# Substitutions in a nanobody designed against a Penicillium gag domain protein

The target is a retrotransposon gag domain-containing protein from Penicillium, possibly a single domain of it.

Target sequence: MGDVTKEIFVSYTVFKKKLEQTFGDIDAARTAERRLNRLRQTGSASVYAAEFQQIISHLDFDDDTYIWLFERGLKEDVKDELIRVDRPDELHKIIELAVKFDNRLYKRKLQRRELRQGGSR

Starting nanobody, numbered sequentially along the chain: DVQLQESGGGSVQAGGSLTLSCTASGLSLLFYIMGWYRQAPGKERELIATIKFHRPPEYKDSVQGRFIITRDNTGDNTKSTVTLQMNRLKPEDTAVYYCNTRSISFGEETWGQGTRVTVSS

Predicted structure:
């Protein structure tokens, strides 16, 4: 801890995080990094986003990094929809878009099932 | 803990090429910046190239266009191999080259043992 660079101690947030100290906080942050590395959307984007936001509450990356990590874990059809629009530069806007696209894809899936069931003769 | 294995290096005539390799092992290497430093005789160690997992590489001006850093992560980010392709080598590139990893969250660093590169006229 003693020879931490000037950058780490310049900002109030970084300084305070280091002072809250003991290796317990470091272990929690490393656990969060491992969870984030493995986190993937397996159901709704809303549930995935909630888990993502819980995990990153233990971390201190910049928004650009969080956006990249969030997009990496999305289902491929949601990622494809995100590629089609101008990329926002704020995490919460990316989350809003991902949830919107996922909901639209889900509603379309239900509509196709209803058409098959109702259209069967 | 991150562990590093370096390879490559040696002697080459001016205008030649060399490739350095560094393999890092750890639990969540996605969240580490990897890079190369060099130290010429009588000079301070200097940063020459860095690579973060989702951003273009950054280079010192003196090597821009001649050196290419690439990074390949495997094992669900438990291994990361960084390669420095050094082209059109000049005698002033003669130095000991060090692989470096730095935690994005905590700034902790791990250094390689150093790899000698000699460029003769």
């Amino acid at each position: 801890m003693g020879d931490v660079t000037k950058e780490i101690f310049v900002s109030y947030t970084v300084f305070k995080k280091k002072l809250e100290q003991t290796f317990g906080d470091i272990d929690a942050a490393r656990t969060a990094e491992r969870r984030l590395n493995r986190l993937r959307q397996t159901g709704s984007a809303s549930v995935y986003a909630a888990e993502f936001q819980q995990i990153i509450s233990h971390l201190d990356f910049d928004d650009d990094t969080y956006i990249w990590l969030f997009e990496r874990g999305l289902k491929e059809d949601v990622k494809d929809e995100l590629i089609r629009v101008d990329r926002p530069d704020e995490l919460h806007k990316i989350i809003e878009l991902a949830v919107k696209f996922d909901n639209r894809l889900y509603k379309r899936k239900l509509q196709r099932r209803e058409l098959r069931q109702g259209g069967s003769r | 803990d991150v562990q590093l294995q370096e390879s490559g290096g040696g002697s080459v005539q001016a205008g030649g090429s060399l490739t350095l390799s560094c393999t890092a092992s750890g639990l969540s290497l996605l969240f580490y910046i990897m890079g190369w430093y060099r130290q010429a005789p009588g000079k301070e160690r200097e940063l020459i190239a860095t690579i973060k997992f989702h951003r273009p590489p950054e280079y010192k001006d003196s090597v821009q266009g001649r050196f290419i850093i690439t990074r390949d992560n495997t094992g669900d980010n438990t291994k990361s191999t960084v390669t420095l392709q050094m082209n059109r080598l000049k005698p002033e590139d003669t130095a000991v080259y060090y692989c470096n990893t730095r935690s994005i969250s905590f700034g902790e660093e791990t250094w390689g043992q150093g790899t000698r590169v000699t460029v003769s006229s």

All structures and outcomes here are computed predictions, and none has been measured.

## Trial 1: Lys52 to Arg, Phe53 to Ile and Ile104 to Met

Together, these substitutions are predicted to be beneficial. In CDR2, Lys52 only grazes target Asp62, whereas Arg hydrogen-bonds to target Thr65. Binder His54 moves its hydrogen bond from Thr65 to target Asp64. Ile53 keeps the packing on target Trp68 but gives up that on Thr65 and Leu69, while Met104 in CDR3 rests on target Phe61 as Ile did. No single substitution can take the credit, and all three pass into the current lead.

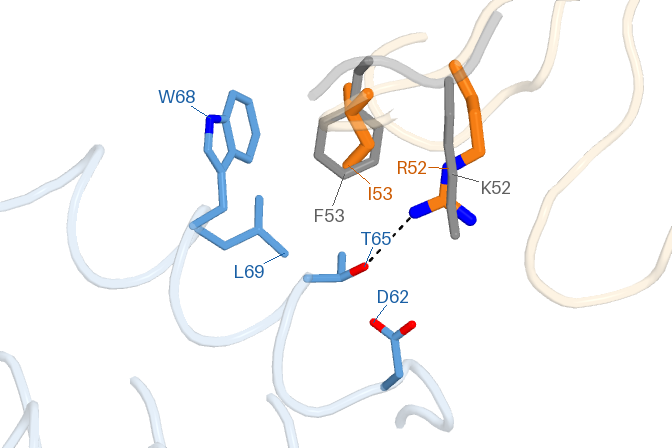
Lys52 to Arg and Phe53 to Ile beside target Asp62, Thr65, Trp68 and Leu69, with old side chains gray, new ones orange and target residues blue. Throughout, dashed lines are the polar contacts of just the one model drawn; the text goes by what most predictions agree on, which may be fewer bonds.

## Trial 2: Leu30 to Ile, Ile53 to Phe and His54 to Asn

This combination is a poorer predicted binder and is dropped. Contacts hardly change at position 30, in CDR1, or at 53. Asn54 still packs on target Trp68 but loses histidine's packing and hydrogen bond with target Asp64. Binder Tyr32 gains a hydrogen bond to target Arg30, while the backbone of framework Asp76 loses its bond to target Asn37. Either loss could matter.

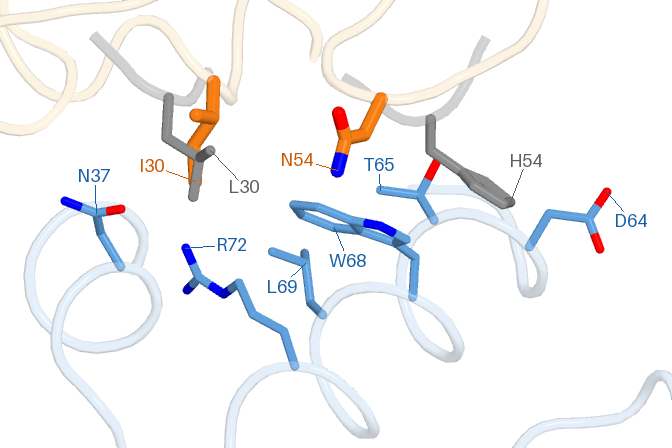
Leu30 to Ile and His54 to Asn, with target Asn37, Asp64, Trp68 and Arg72.

## Trial 3: Phe31 to Met

Predicted binding is reduced, so Phe stays. This CDR1 ring packs on target Glu33, Leu36, Asn37, Phe61 and Leu69. Methionine is also hydrophobic but no longer reaches Leu36 or Asn37, suggesting that the site needs the breadth of a ring.

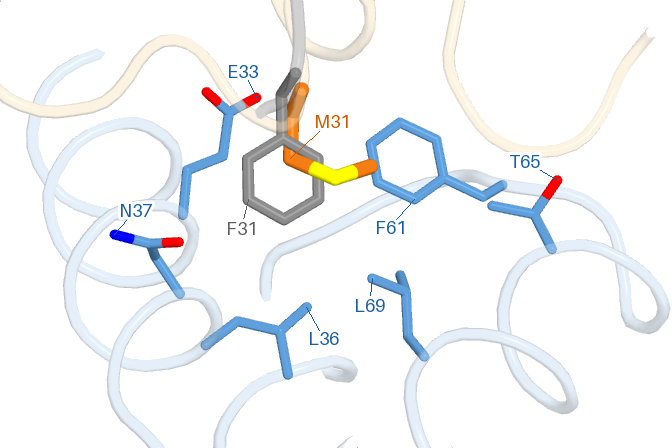
Phe31 to Met among target Glu33, Leu36, Asn37, Phe61 and Leu69.

## Trial 4: Leu30 to Lys

Lysine is predicted to destabilize the complex and is not kept. Leu30 lies in loose contact with target Asn37, Leu69 and Arg72. Lysine hydrogen-bonds to Asn37, but framework Asp76 and Asn77 lose their own bonds to it, and the new positive charge sits near Arg72. These costs probably outweigh the added bond.

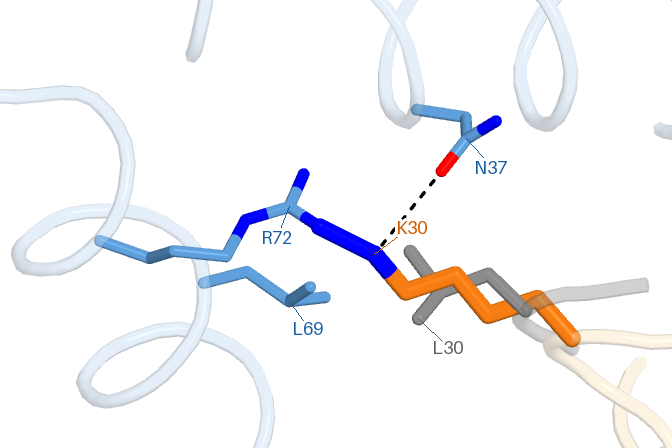
Leu30 to Lys, with target Asn37, Leu69 and Arg72.

## Trial 5: Leu30 to Arg

By the model, this variant is less likely to bind, and Leu remains. Like lysine, arginine replaces the framework's hydrogen bonds to target Asn37 with its own and brings a like charge toward target Arg72. A new hydrogen bond from binder His54 to target Trp68 apparently cannot compensate.

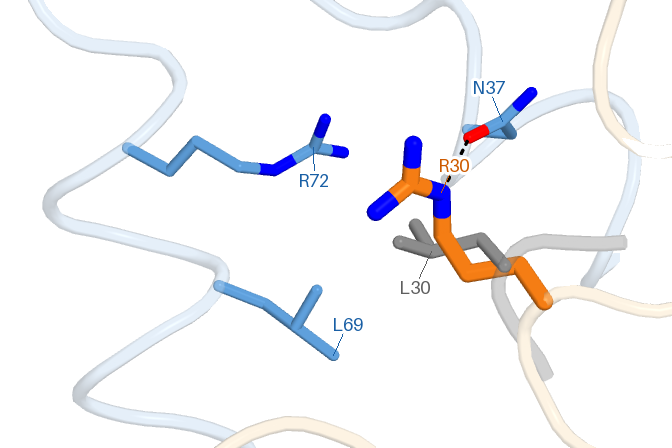
Leu30 to Arg beside target Asn37, Leu69 and Arg72.

## Trial 6: Leu30 to Met

The substitution is predicted to be neutral, leaving the current lead as it is. Methionine packs on target Asn37 and Arg72, which leucine only brushes, and spares the framework hydrogen bonds. A nonpolar chain seems acceptable here, although closer contact alone brings no gain.

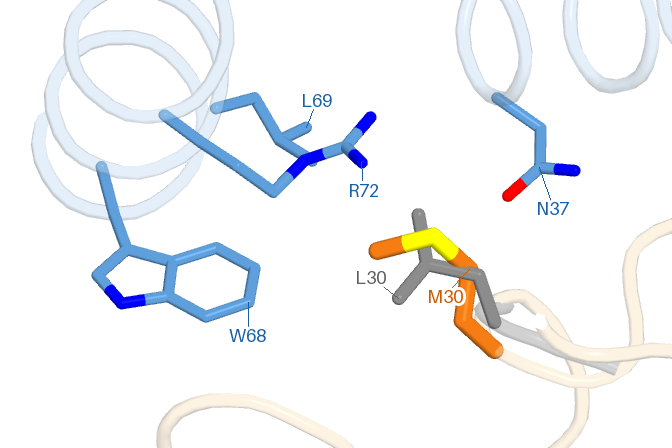
Leu30 to Met near target Asn37, Trp68, Leu69 and Arg72.

## Trial 7: Arg52 to Ala

Alanine is predicted to be deleterious, so Arg is retained. The short side chain cannot make arginine's hydrogen bond to target Thr65 and has no lasting contact with the target. Binder His54 now packs on Thr65, but Arg55 loses its salt bridge to target Asp64. Arg52 may therefore help position its CDR2 neighbors.

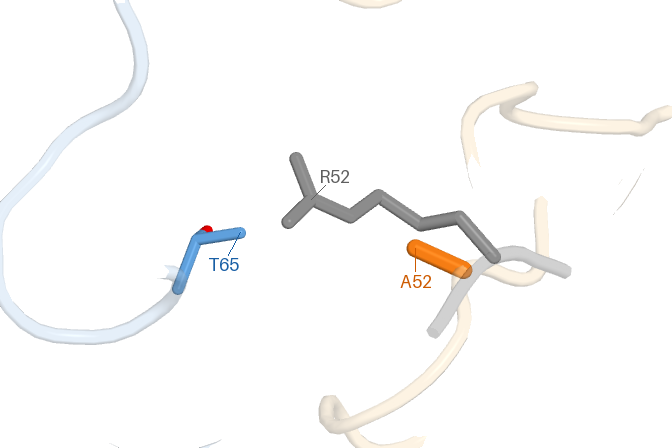
Arg52 to Ala, with target Thr65.

## Trial 8: Ser105 to Thr

Predicted binding is improved, and Thr105 joins the current lead. Both residues hydrogen-bond from CDR3 to target Glu33, and binder His54 actually loses a hydrogen bond to target Asp64, so the contacts do not explain the gain. Threonine's branching may steady the loop while preserving the hydroxyl.

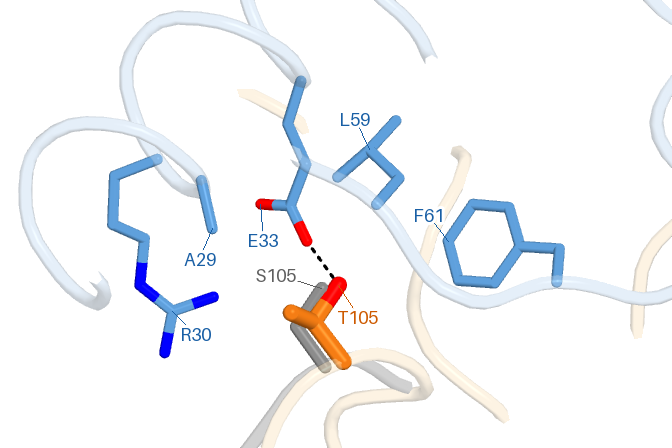
Ser105 to Thr among target Ala29, Arg30, Glu33, Leu59 and Phe61.

## Trial 9: Arg52 to Lys

The lysine variant is a poorer predicted binder and is set aside. It keeps the charge but only skims target Thr65, without the hydrogen bond. Binder His54 shifts onto Thr65, losing its packing on target Asp64 and its bond to that residue's backbone, while binder Leu30 gains packing on target Leu69. Arginine's reach and guanidinium group seem to matter beyond charge alone.

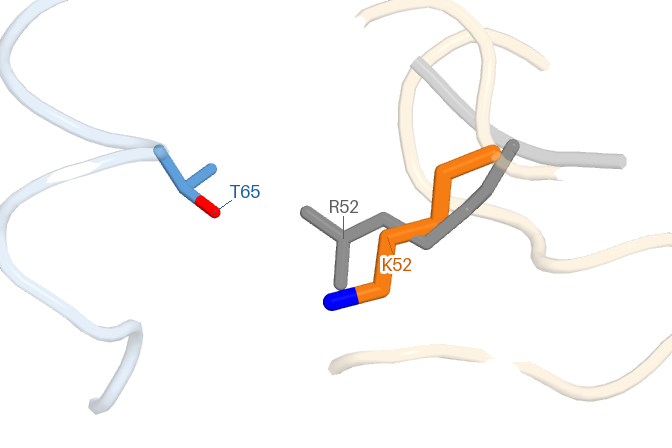
Arg52 to Lys beside target Thr65.

## Trial 10: Tyr32 to Pro

Proline is predicted to destabilize the complex severely and is discarded. Tyr32, in CDR1, touches target Arg30 only lightly, and proline makes no steady contact. The wider interface rearranges: binder Leu30 moves from target Trp68 to Arg34, and binder His54 and Thr105 lose their hydrogen bonds to the target's Asp64 backbone and Glu33. Binder Phe31 gains packing on target Asn37, and Arg52 a salt bridge to target Asp62. Proline's constrained backbone may distort CDR1, or the missing tyrosine may have supported the pose.

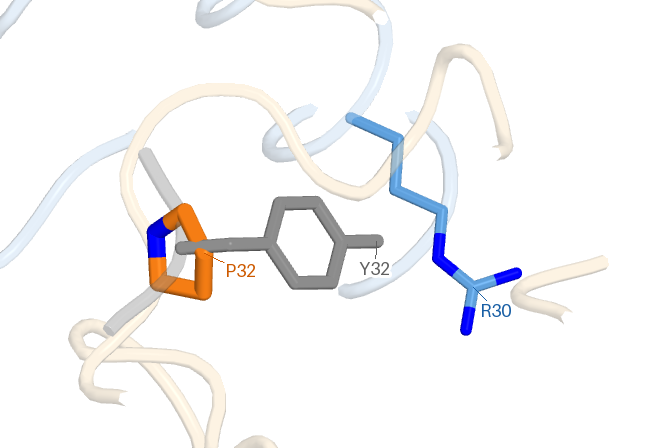
Tyr32 to Pro, with target Arg30.

## Trial 11: Tyr32 to Phe, Arg52 to Lys and His54 to Asn

Predicted binding is greatly reduced, and none of these is kept. Phe32 loses the light contact with target Arg30. Lys52 trades the bond to target Thr65 for a salt bridge to Asp62. Asn54 retains the contact with target Trp68 and the bond to Asp64's backbone, but stops packing on Asp64. Framework Asp76 also lets go of target Asn37. Lys52 was unfavorable alone, but the shares of this larger loss cannot be separated.

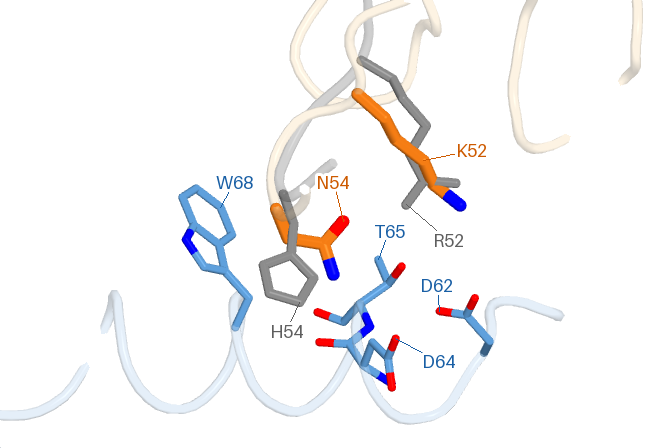
Arg52 to Lys and His54 to Asn near target Asp62, Asp64, Thr65 and Trp68.

## Trial 12: Ser28 to Asn

This substitution is predicted to be deleterious, so Ser stays. In CDR1, serine lies lightly against target Glu33 and Arg34, and asparagine merely adds a glancing contact with Asn37. The contacts offer no clear reason for the decline.

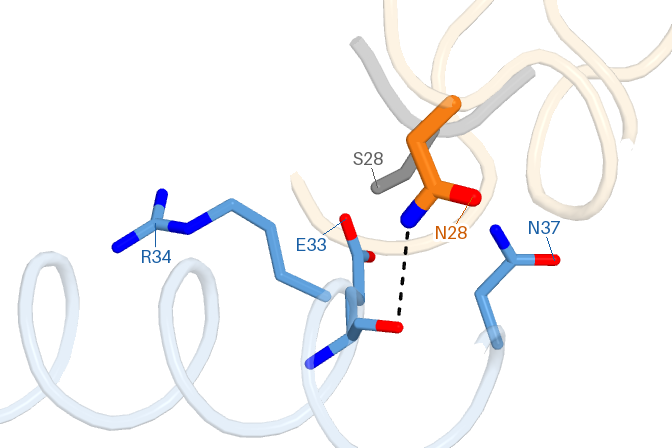
Ser28 to Asn, with target Glu33, Arg34 and Asn37.

## Trial 13: Leu30 to Asp

By the model, the Asp variant is far less likely to bind, and it is dropped. In the current lead, Leu30 packs on target Trp68. Aspartate exchanges this for a salt bridge to target Arg72. Binder His54 gains a hydrogen bond to target Asp64, but framework Asp76 loses its bond to target Asn37. With both charge signs faring poorly, this position appears to need a nonpolar group.

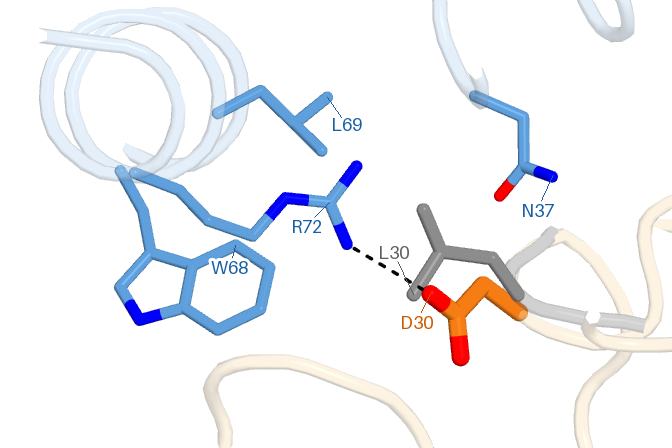
Leu30 to Asp beside target Asn37, Trp68, Leu69 and Arg72.

## Trial 14: Phe31 to Asp

Aspartate is predicted to be strongly deleterious, and Phe remains. The model cannot place this variant on the target reliably, so no new contacts can be described. A small, charged side chain would plausibly be ill suited to target Leu36, Phe61 and Leu69, and repelled by Glu33.

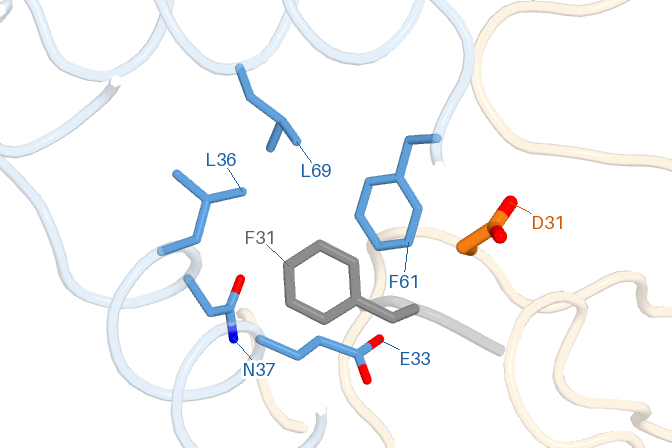
Phe31 to Asp, with target Glu33, Leu36, Asn37, Phe61 and Leu69.

## Trial 15: Leu30 to Ile

Isoleucine is predicted to stabilize the complex and enters the current lead. It keeps leucine's packing on target Trp68 and also packs on Arg72. Its branched shape may fit these residues better without introducing a charge. The same substitution was part of the unfavorable trial 2, on an earlier lead, which shows how a combined result can mislead about an individual change.

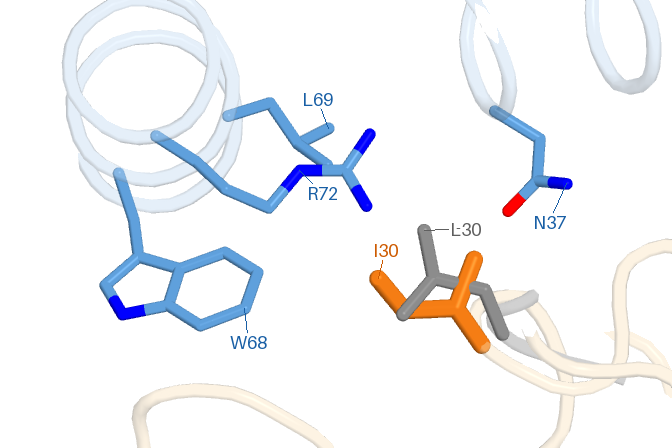
Leu30 to Ile near target Asn37, Trp68, Leu69 and Arg72.

## Trial 16: Phe31 to Tyr

This variant is a much poorer predicted binder and is not adopted. The ring still packs on target Glu33, Leu36, Phe61 and Leu69, while packing on Asn37 gives way to a hydrogen bond with its backbone. The contacts hardly explain so large a loss, though the hydroxyl may crowd the site or be costly to bury.

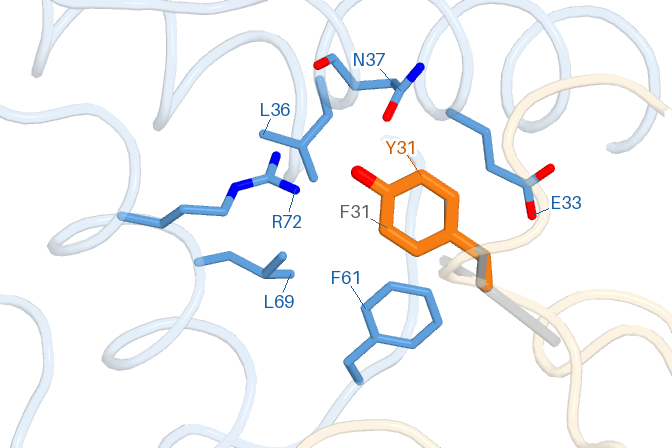
Phe31 to Tyr among target Glu33, Leu36, Asn37, Phe61 and Leu69.

## Trial 17: Thr105 to Ile

Predicted binding is sharply reduced, so Thr is retained. Isoleucine packs on target Glu33 and Phe61 but cannot hydrogen-bond to Glu33, and a new salt bridge from framework Asp76 to target Arg40 does not rescue it. Since Ile is branched like Thr, the likely deficit is the hydroxyl that Ser and Thr share.

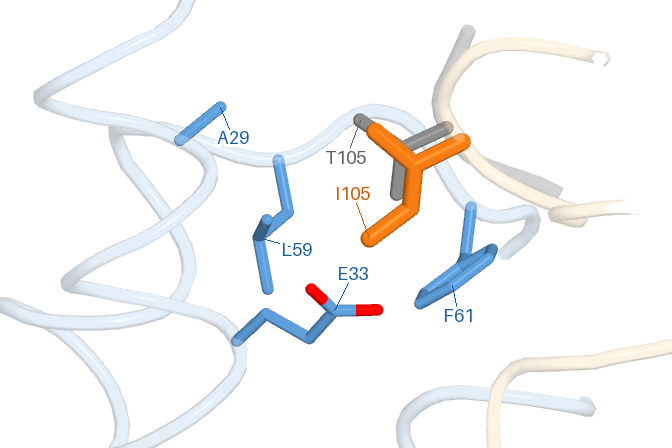
Thr105 to Ile beside target Ala29, Glu33, Leu59 and Phe61.

## Trial 18: Phe31 to Met

On the current lead, methionine is predicted to be strongly deleterious and is again discarded. This time no dependable arrangement of the complex emerges. As in trial 3, a flexible chain probably cannot replace the ring's packing across target Glu33, Leu36, Asn37, Phe61 and Leu69.

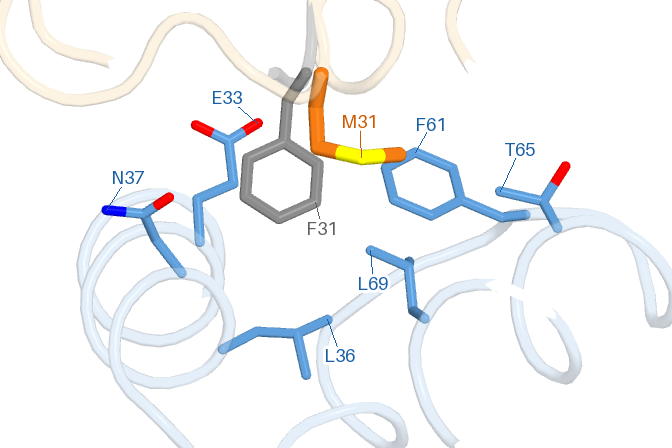
Phe31 to Met, with the variant laid onto the earlier design's pose beside target Glu33, Leu36, Asn37, Phe61 and Leu69.

## The final design

The best design overall comes from trial 15 and carries Ile30, Arg52, Ile53, Met104 and Thr105. It is a far better predicted binder than the starting nanobody, although its modelled interface is only moderately confident.

Final sequence: DVQLQESGGGSVQAGGSLTLSCTASGLSLIFYIMGWYRQAPGKERELIATIRIHRPPEYKDSVQGRFIITRDNTGDNTKSTVTLQMNRLKPEDTAVYYCNTRSMTFGEETWGQGTRVTVSS

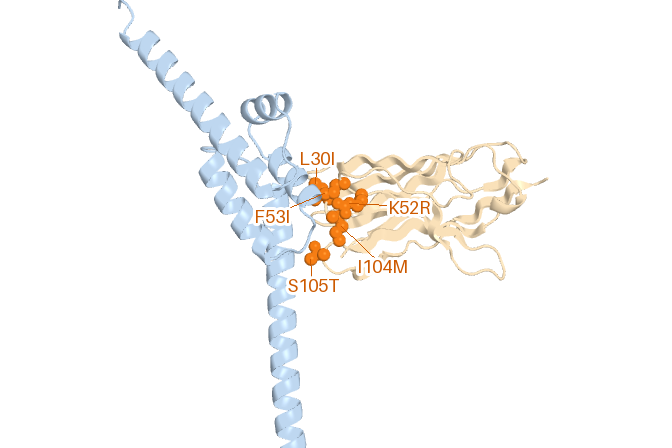
The whole final complex, with the target pale blue, the binder pale orange and side chains that differ from the start as orange spheres.

## What this target wants from a binder

The predictions favor a nonpolar center in CDR1. Binder position 31 needs phenylalanine against target Leu36, Phe61 and Leu69, with Met, Tyr and Asp all faring worse. Position 30 does best with isoleucine against target Trp68 and Arg72, and accepts Leu or Met.

Around this center, the model prefers particular hydrogen-bond donors: arginine at 52 for target Thr65, and a small hydroxyl residue at 105, best threonine, for target Glu33. Ser28, Tyr32 and His54 are worth keeping, though His54 was only replaced in combinations. Ile53 on target Trp68 and Leu69, and Met104 on target Phe61, were likewise never tested alone.

Other modelled contacts come from positions that were never varied. Binder Arg55 pairs with target Asp62 and Asp64, Glu108 pairs with target Arg30, Phe106 packs on target Ile26, Ala29 and Arg30, and framework Asp76 and Asn77 hydrogen-bond to target Asn37.

The predictions argue against either charge at binder position 30, proline at 32, and Lys or Ala at 52. They also disfavor adding a hydrogen bond or salt bridge at the expense of nonpolar packing or the existing bonds to target Asn37.